Reading a nanobody interface on ferrous iron transport protein A

The target is ferrous iron transport protein A from Clostridia, or possibly one domain of it. Its site spans part of a helix, neighboring strands and loops.

Target sequence: MPISMATVGTAYTIKKISGNTEVRSHLKSMGFNEGTEVKLITQLDGDVIIHVKESRVAINKDQARHILV

The binder is a 114-residue nanobody, starting from this sequence: QVQLVESGGGLVQVGGSLRLSCVVSGSIFSSSTVGWYRQAPGKRREMVADILSNGNTNYAGSVKGRFTISRDNAKKTSYLQMNNVKPEDTGVYYCRLVDETFYWGQGTQVTVSS

Predicted structure:
């Protein structure tokens, strides 16, 4: 399921990063890789805040749908 | 209380340089993403740069190669070094902290004159 549909505060492991090369590269630069643990912190209107690799990062829902847990 | 205070704005000539600072209080800071945004009159607020806690940076295409974002976790401060400024860089510059929610500063005006 996309991380945007995950339970807030629960840790998940990324199974897949989908999308075209540019989308995948951008997400990887923010720390999102297959096998990485993530936690959905907050959903805000067009965005989500995610804890990944000791960082809190924000991505929009279009990007978040490519992070499959 | 999380508070963000921008400083360093002002008047700068085309081709000149300016450094903005964002000092954060009331946050751990070291685990948060810091971003810089700008808004010109009559335009939407747009992302300029951000820096993750791991040091990775992202830049808007219009500022790549001219602006550099950095952070000093000990001082809970982010810097935006603006080089080779252009008239289109004029606007109010805001810092944003990504923590449990978004926190914004009040903004600092940058005006590029010819």
């Amino acid at each position: 399921m996309p991380i945007s549909m995950a339970t807030v505060g629960t840790a998940y492991t990324i199974k897949k990063i989908s999308g075209n090369t540019e989308v995948r590269s951008h997400l990887k630069s923010m720390g999102f890789n297959e096998g990485t643990e993530v936690k959905l912190i907050t959903q805000l209107d067009g965005d989500v805040i995610i804890h990944v690799k000791e960082s809190r990062v924000a991505i929009n829902k279009d990007q978040a749908r490519h992070i499959l847990v | 209380q999380v508070q963000l205070v921008e400083s360093g704005g002002g008047l700068v000539q085309v081709g000149g340089s300016l450094r903005l600072s964002c000092v954060v209080s009331g946050s751990i800071f070291s685990s948060s993403t810091v971003g810089w945004y700008r808004q010109a009159p009559g335009k939407r607020r747009e992302m300029v740069a951000d820096i993750l806690s791991n040091g990775n940076t992202n830049y808007a295409g219009s500022v790549k190669g001219r602006f550099t974002i950095s952070r000093d976790n000990a001082k809970k401060t982010s810097y935006l070094q603006m080089n080779n400024v252009k008239p289109e860089d004029t606007g109010v510059y805001y810092c944003r902290l990504v923590d449990e929610t978004f926190y914004w500063g009040q903004g600092t005006q940058v005006t590029v004159s010819s």

All structures here are computer models, and every binding outcome is predicted from them rather than measured. Numbering is sequential along each chain, not by an antibody scheme. Each trial makes swaps in the binder and is compared with the baseline, the best design so far.

Trial 1 combines N54Q and F102R. In CDR2, N54 grazes target S55, while F102 in CDR3 rests against target L44, D47, I49 and A58. What do the swaps do to binding?

Result: They greatly impair predicted binding, and no reliable pose emerges. A charged arginine probably suits that mostly hydrophobic patch poorly, though either swap could be responsible.

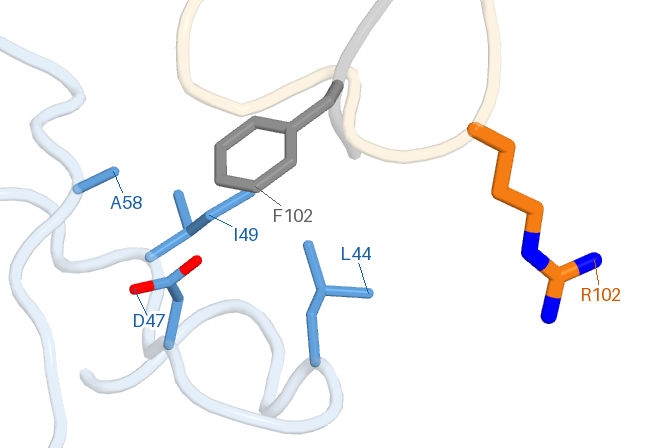
F102R, laid onto the earlier pose beside target L44, D47, I49 and A58, with the old side chain gray, the new one orange and target residues blue. Each close-up shows one of several predicted models, with close polar atoms joined by dashes; some don't hold up in repeat predictions, and the text doesn't count them.

Trial 2 makes S53H and N58H in CDR2. S53 hydrogen-bonds to target S55 and the backbone of target E54; N58 brushes target S29. Up, down or flat?

Result: Predicted binding is down, and the model cannot place the binder with confidence. Histidine may be too bulky for serine's spot, but the two effects cannot be separated.

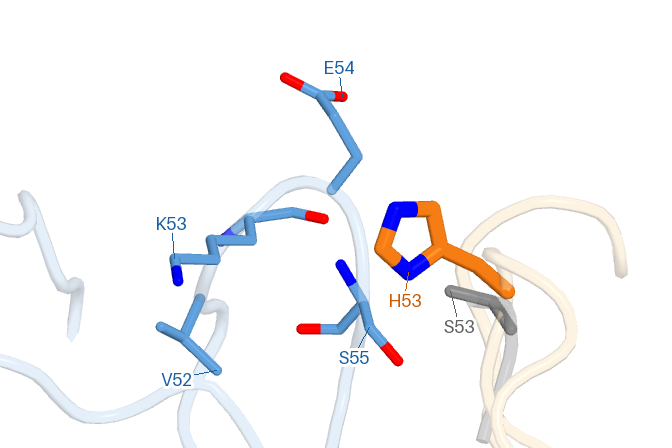
S53H beside target V52, K53, E54 and S55.

Trial 3 introduces N56Y in CDR2, where asparagine hydrogen-bonds to the backbone of target S29. What happens to binding?

Result: Predicted binding increases, and N56Y joins the baseline. Tyrosine lies against target H26, S29 and M30 and hydrogen-bonds to H26. Its ring likely helps by covering helix surface that asparagine cannot.

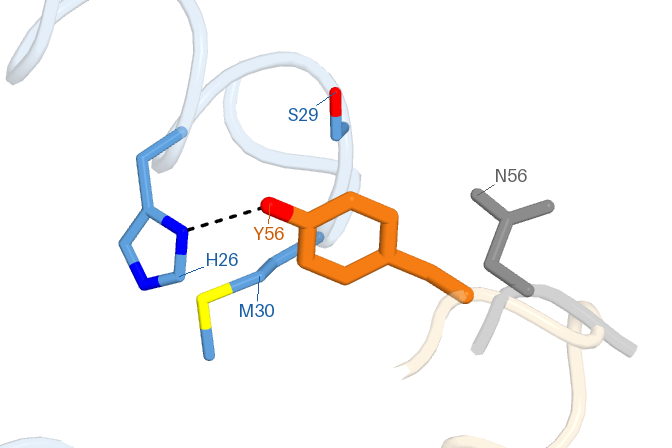
N56Y beside target H26, S29 and M30.

Trial 4 is D99Y in CDR3, replacing an aspartate that forms a salt bridge with target R56. How does binding respond?

Result: It is predicted to improve, so D99Y is kept. Tyrosine packs against target R56 and makes a backbone hydrogen bond to it. An aromatic ring against arginine may be worth more than an exposed charge pair competing with water.

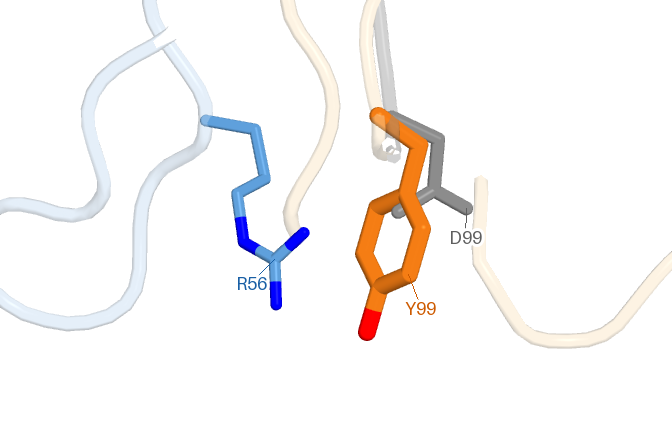
D99Y beside target R56.

Trial 5 makes S31T in CDR1, where serine pairs backbone to backbone with target R56. Does binding rise, fall or hold?

Result: Predicted binding is about flat, and the baseline stands. Threonine keeps the pairing and adds contact with target E54, apparently too little to matter.

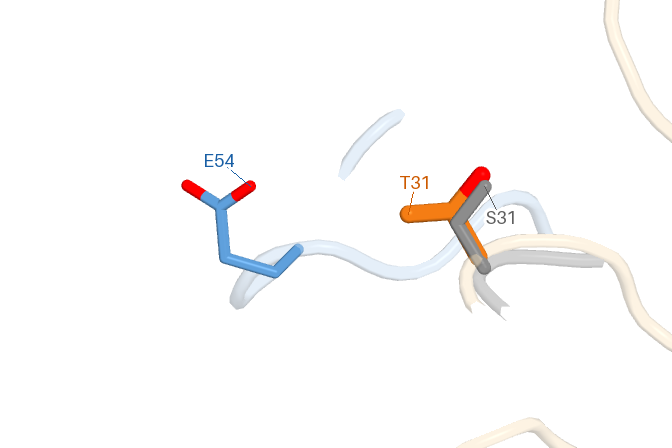
S31T beside target E54.

Trial 6 brings E100Q and F102Y into CDR3. E100 has a backbone hydrogen bond to target T42, and F102 sits on target L44, I49 and A58. What becomes of binding?

Result: Predicted binding decreases sharply. Both new residues keep the old contacts, which therefore do not explain the drop. Losing the negative charge at binder position 100 is one possibility.

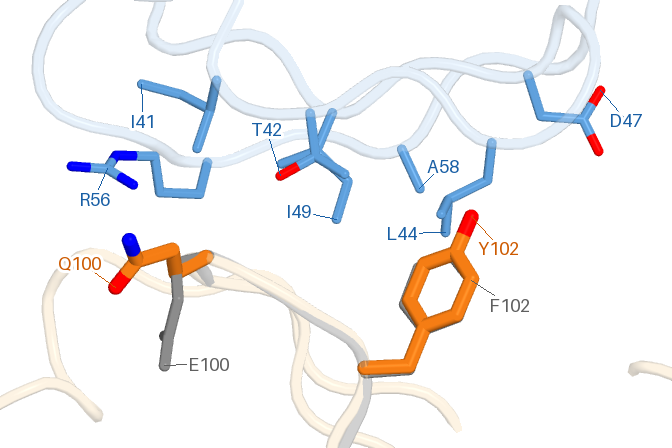
F102Y and E100Q among target I41, T42, L44, D47, I49, R56 and A58.

Trial 7 is R96I, changing a CDR3 arginine that only skims target A58. What is the effect on binding?

Result: It is predicted to be severely impaired, with no dependable pose. So light a contact does not explain this; the arginine may instead support the loop's shape.

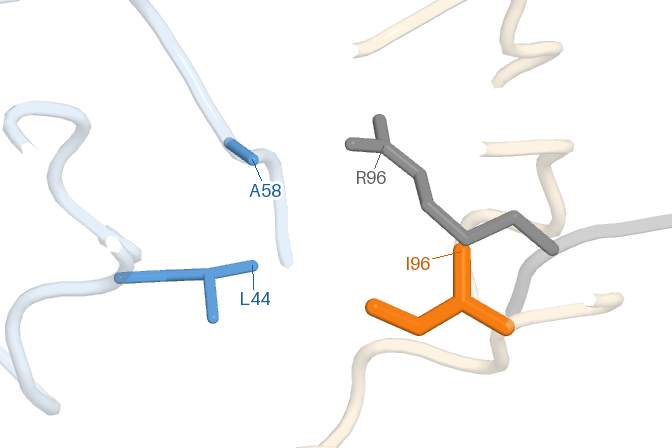
R96I near target L44 and A58.

Trial 8 pairs S31Q with F102Y. S31 makes its backbone pairing with target R56, and F102 covers target L44, I49 and A58. Up, down or flat?

Result: Predicted binding is up, and both swaps carry forward. Q31 keeps the pairing and touches target E54, while Y102 retains the packing and now hydrogen-bonds to target D47. Either could help. Since F102Y also appears in trial 6, that loss seems tied to E100Q or to the combination.

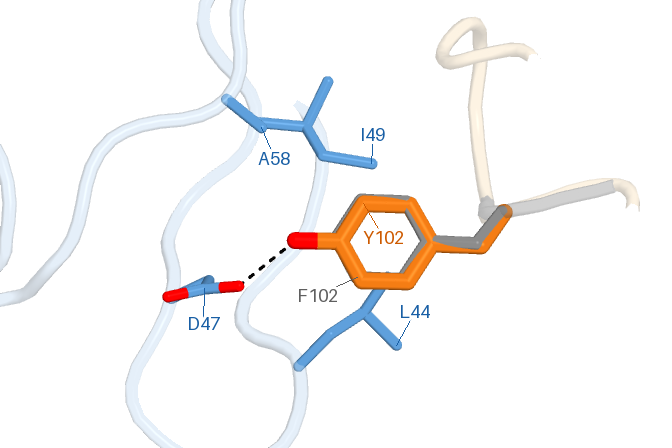
F102Y beside target L44, D47, I49 and A58.

Trial 9 introduces S32G and T33I in CDR1. S32 lightly touches target R56, and T33 hydrogen-bonds to that residue's backbone through both its own backbone and its side chain. What happens to binding?

Result: Predicted binding falls steeply, and the pose becomes uncertain. Isoleucine lacks threonine's hydroxyl and glycine may loosen the loop, so either could upset the pairing.

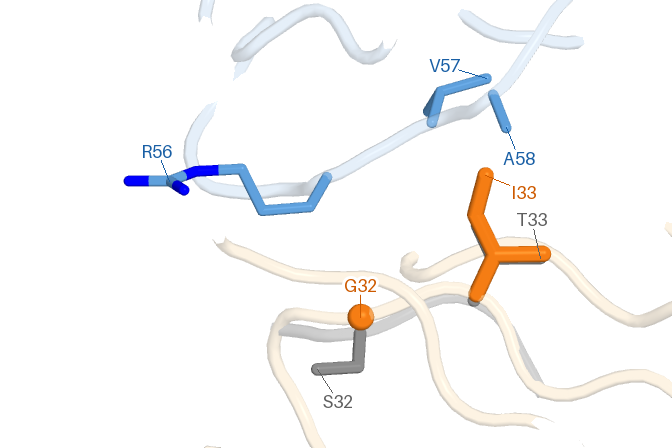
T33I and S32G, laid onto the earlier pose beside target R56, V57 and A58.

Trial 10 makes N58Q and E100D. N58 just reaches target H26, and E100 has its backbone bond to target T42. How does binding fare?

Result: It is predicted to improve, and both swaps enter the baseline. The longer Q58 packs against target H26 and hydrogen-bonds to it, while D100 preserves the backbone bond and the charge. Added reach is a plausible reason, though neither swap is tested alone.

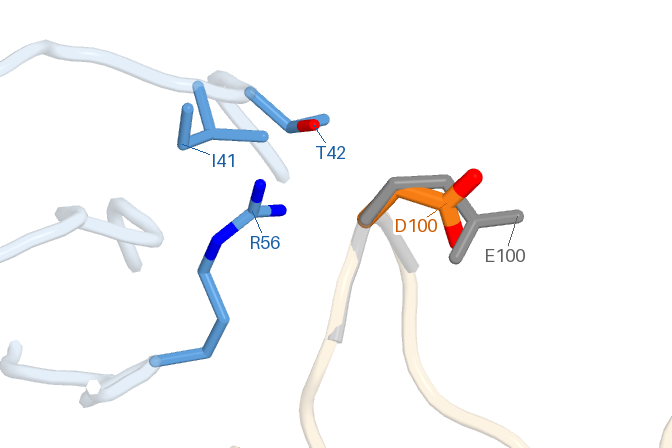
E100D near target I41, T42 and R56.

Trial 11 combines T101G and Y102F in CDR3. T101 grazes target L44 and I49; Y102 lies on target L44, D47, I49 and A58 and hydrogen-bonds to D47. Higher, lower or level?

Result: Predicted binding is lower. F102 retains only target I49 and A58, and G101 faintly touches target T42 and I49. The missing hydroxyl, a more flexible loop or both may be the cause.

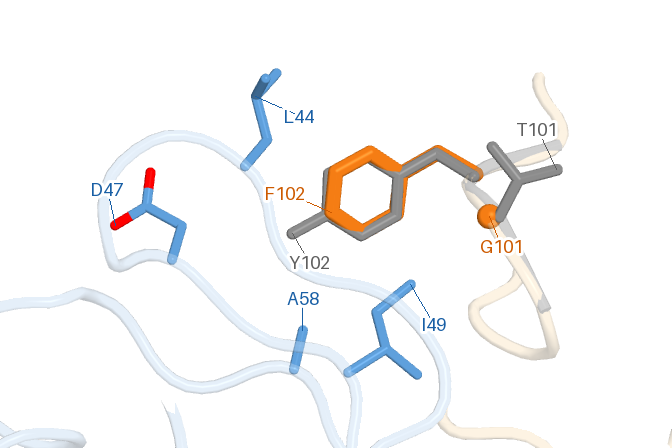
Y102F and T101G beside target L44, D47, I49 and A58.

Trial 12 introduces S53N and Y56K. S53 now only brushes target E54 and S55, while Y56 covers target H26, S29 and M30 and hydrogen-bonds to H26. What happens to binding?

Result: Predicted binding decreases greatly. N53 gains hydrogen bonds to target E54 and S55, but K56 contacts only target S29. Binder N54, Q58 and Y102 also lose contacts, with target S29, H26 and D47 respectively. Removing the ring is a likely contributor, though it is not isolated here.

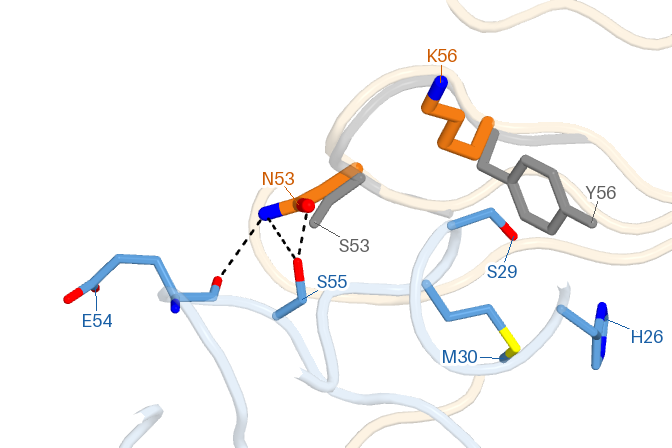
Y56K and S53N among target H26, S29, M30, E54 and S55.

Trial 13 is Y99Q, replacing the tyrosine that packs against target R56 and makes a backbone bond to it. What does this do to binding?

Result: It impairs predicted binding. Glutamine keeps the bond but loses the packing, and binder V98 moving against target R56 does not compensate. With aspartate also trailing tyrosine, the ring appears to be what counts.

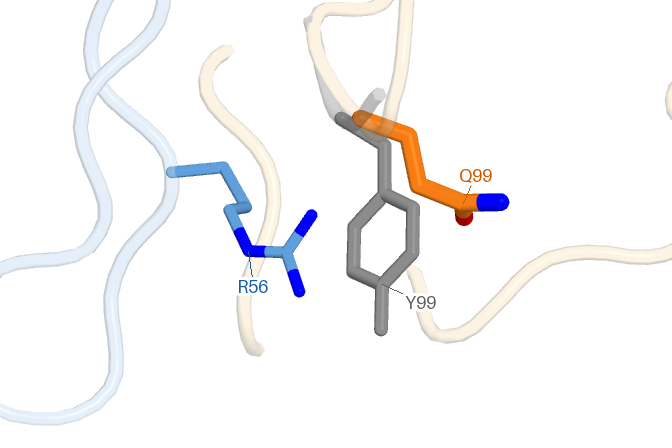
Y99Q beside target R56.

Trial 14 makes T33S and Y102S. T33 bonds to the backbone of target R56, and Y102 spans target L44, I49 and A58 while bonding to target D47. Up, down or flat?

Result: Predicted binding is far down, without a trustworthy pose. Serine is probably too small to cover the hydrophobic patch, although losing threonine's methyl group may also matter.

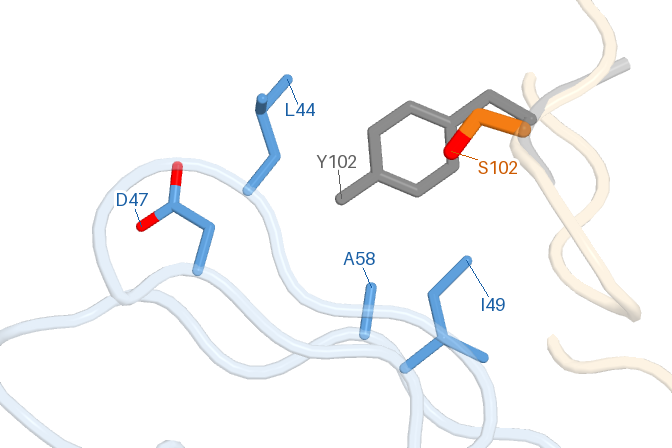
Y102S beside target L44, D47, I49 and A58.

Trial 15 introduces Y56R alone, replacing the binder tyrosine that rests on target H26, S29 and M30. What becomes of binding?

Result: Predicted binding drops sharply. Arginine touches and hydrogen-bonds to target S29 only, and binder Q58 loses its hold on target H26. As with lysine, a flexible, charged chain seems a poor substitute for a ring on this helix.

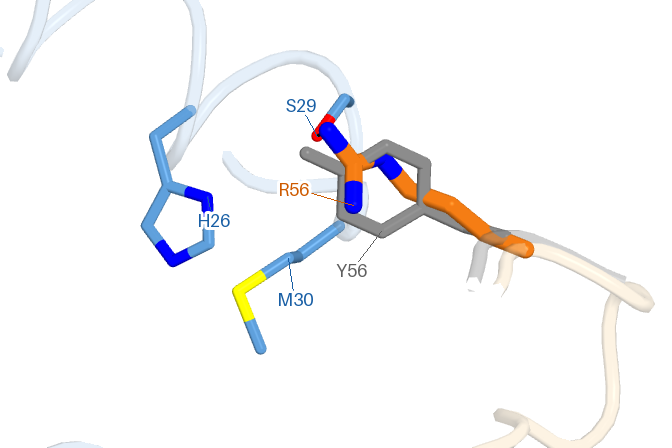
Y56R beside target H26, S29 and M30.

Trial 16 is Q58Y, at the glutamine that both packs against and hydrogen-bonds to target H26. How does binding respond?

Result: Little effect is predicted, so glutamine stays. Tyrosine keeps the packing without the hydrogen bond, suggesting that the bond is dispensable or that the ring offsets its loss.

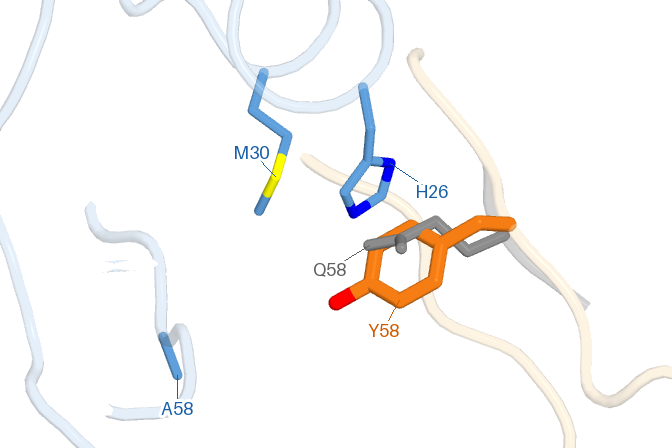
Q58Y near target H26, M30 and A58.

The best design comes from trial 10 and carries S31Q, N56Y, N58Q, D99Y, E100D and F102Y. Its interface is modelled confidently, and its predicted binding is far better than the starting design's.

Final sequence: QVQLVESGGGLVQVGGSLRLSCVVSGSIFSQSTVGWYRQAPGKRREMVADILSNGYTQYAGSVKGRFTISRDNAKKTSYLQMNNVKPEDTGVYYCRLVYDTYYWGQGTQVTVSS

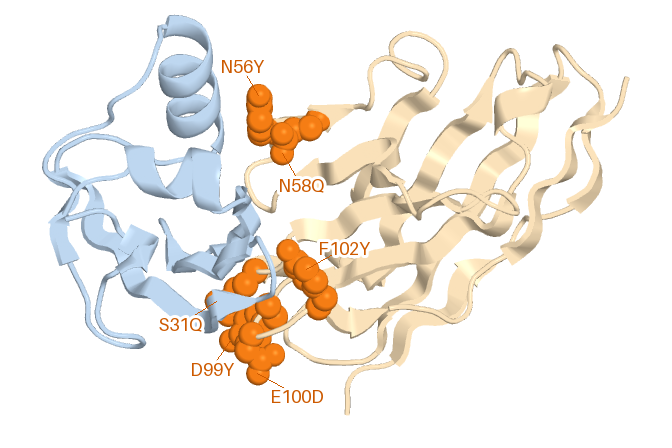
The final complex, with the target pale blue, the binder pale orange and side chains that differ from the start as orange spheres.

So what does this target want? The predictions favor aromatic rings in three places. Binder Y56 covers the target helix at H26, S29 and M30, binder Y99 lies against target R56, and binder Y102 covers target L44, I49 and A58 with its hydroxyl reaching target D47. The first two rest on single swaps, while the third is inferred from paired ones.

Around the rings, the models favor keeping the backbone pairing of binder positions 31 and 33 with target R56, with threonine at 33. Hydrophobic binder L52 meets target M30 and V57, and binder V98 meets target I49 and A58, though neither is varied. Binder position 58 accepts glutamine or tyrosine against target H26, and position 100, by target T42, tentatively prefers an acid.

The predictions disfavor long, positive side chains at binder position 56, trading the ring at 99 for glutamine or aspartate, and probably small or charged residues at 102. They also favor keeping binder R96, however little of the target it touches.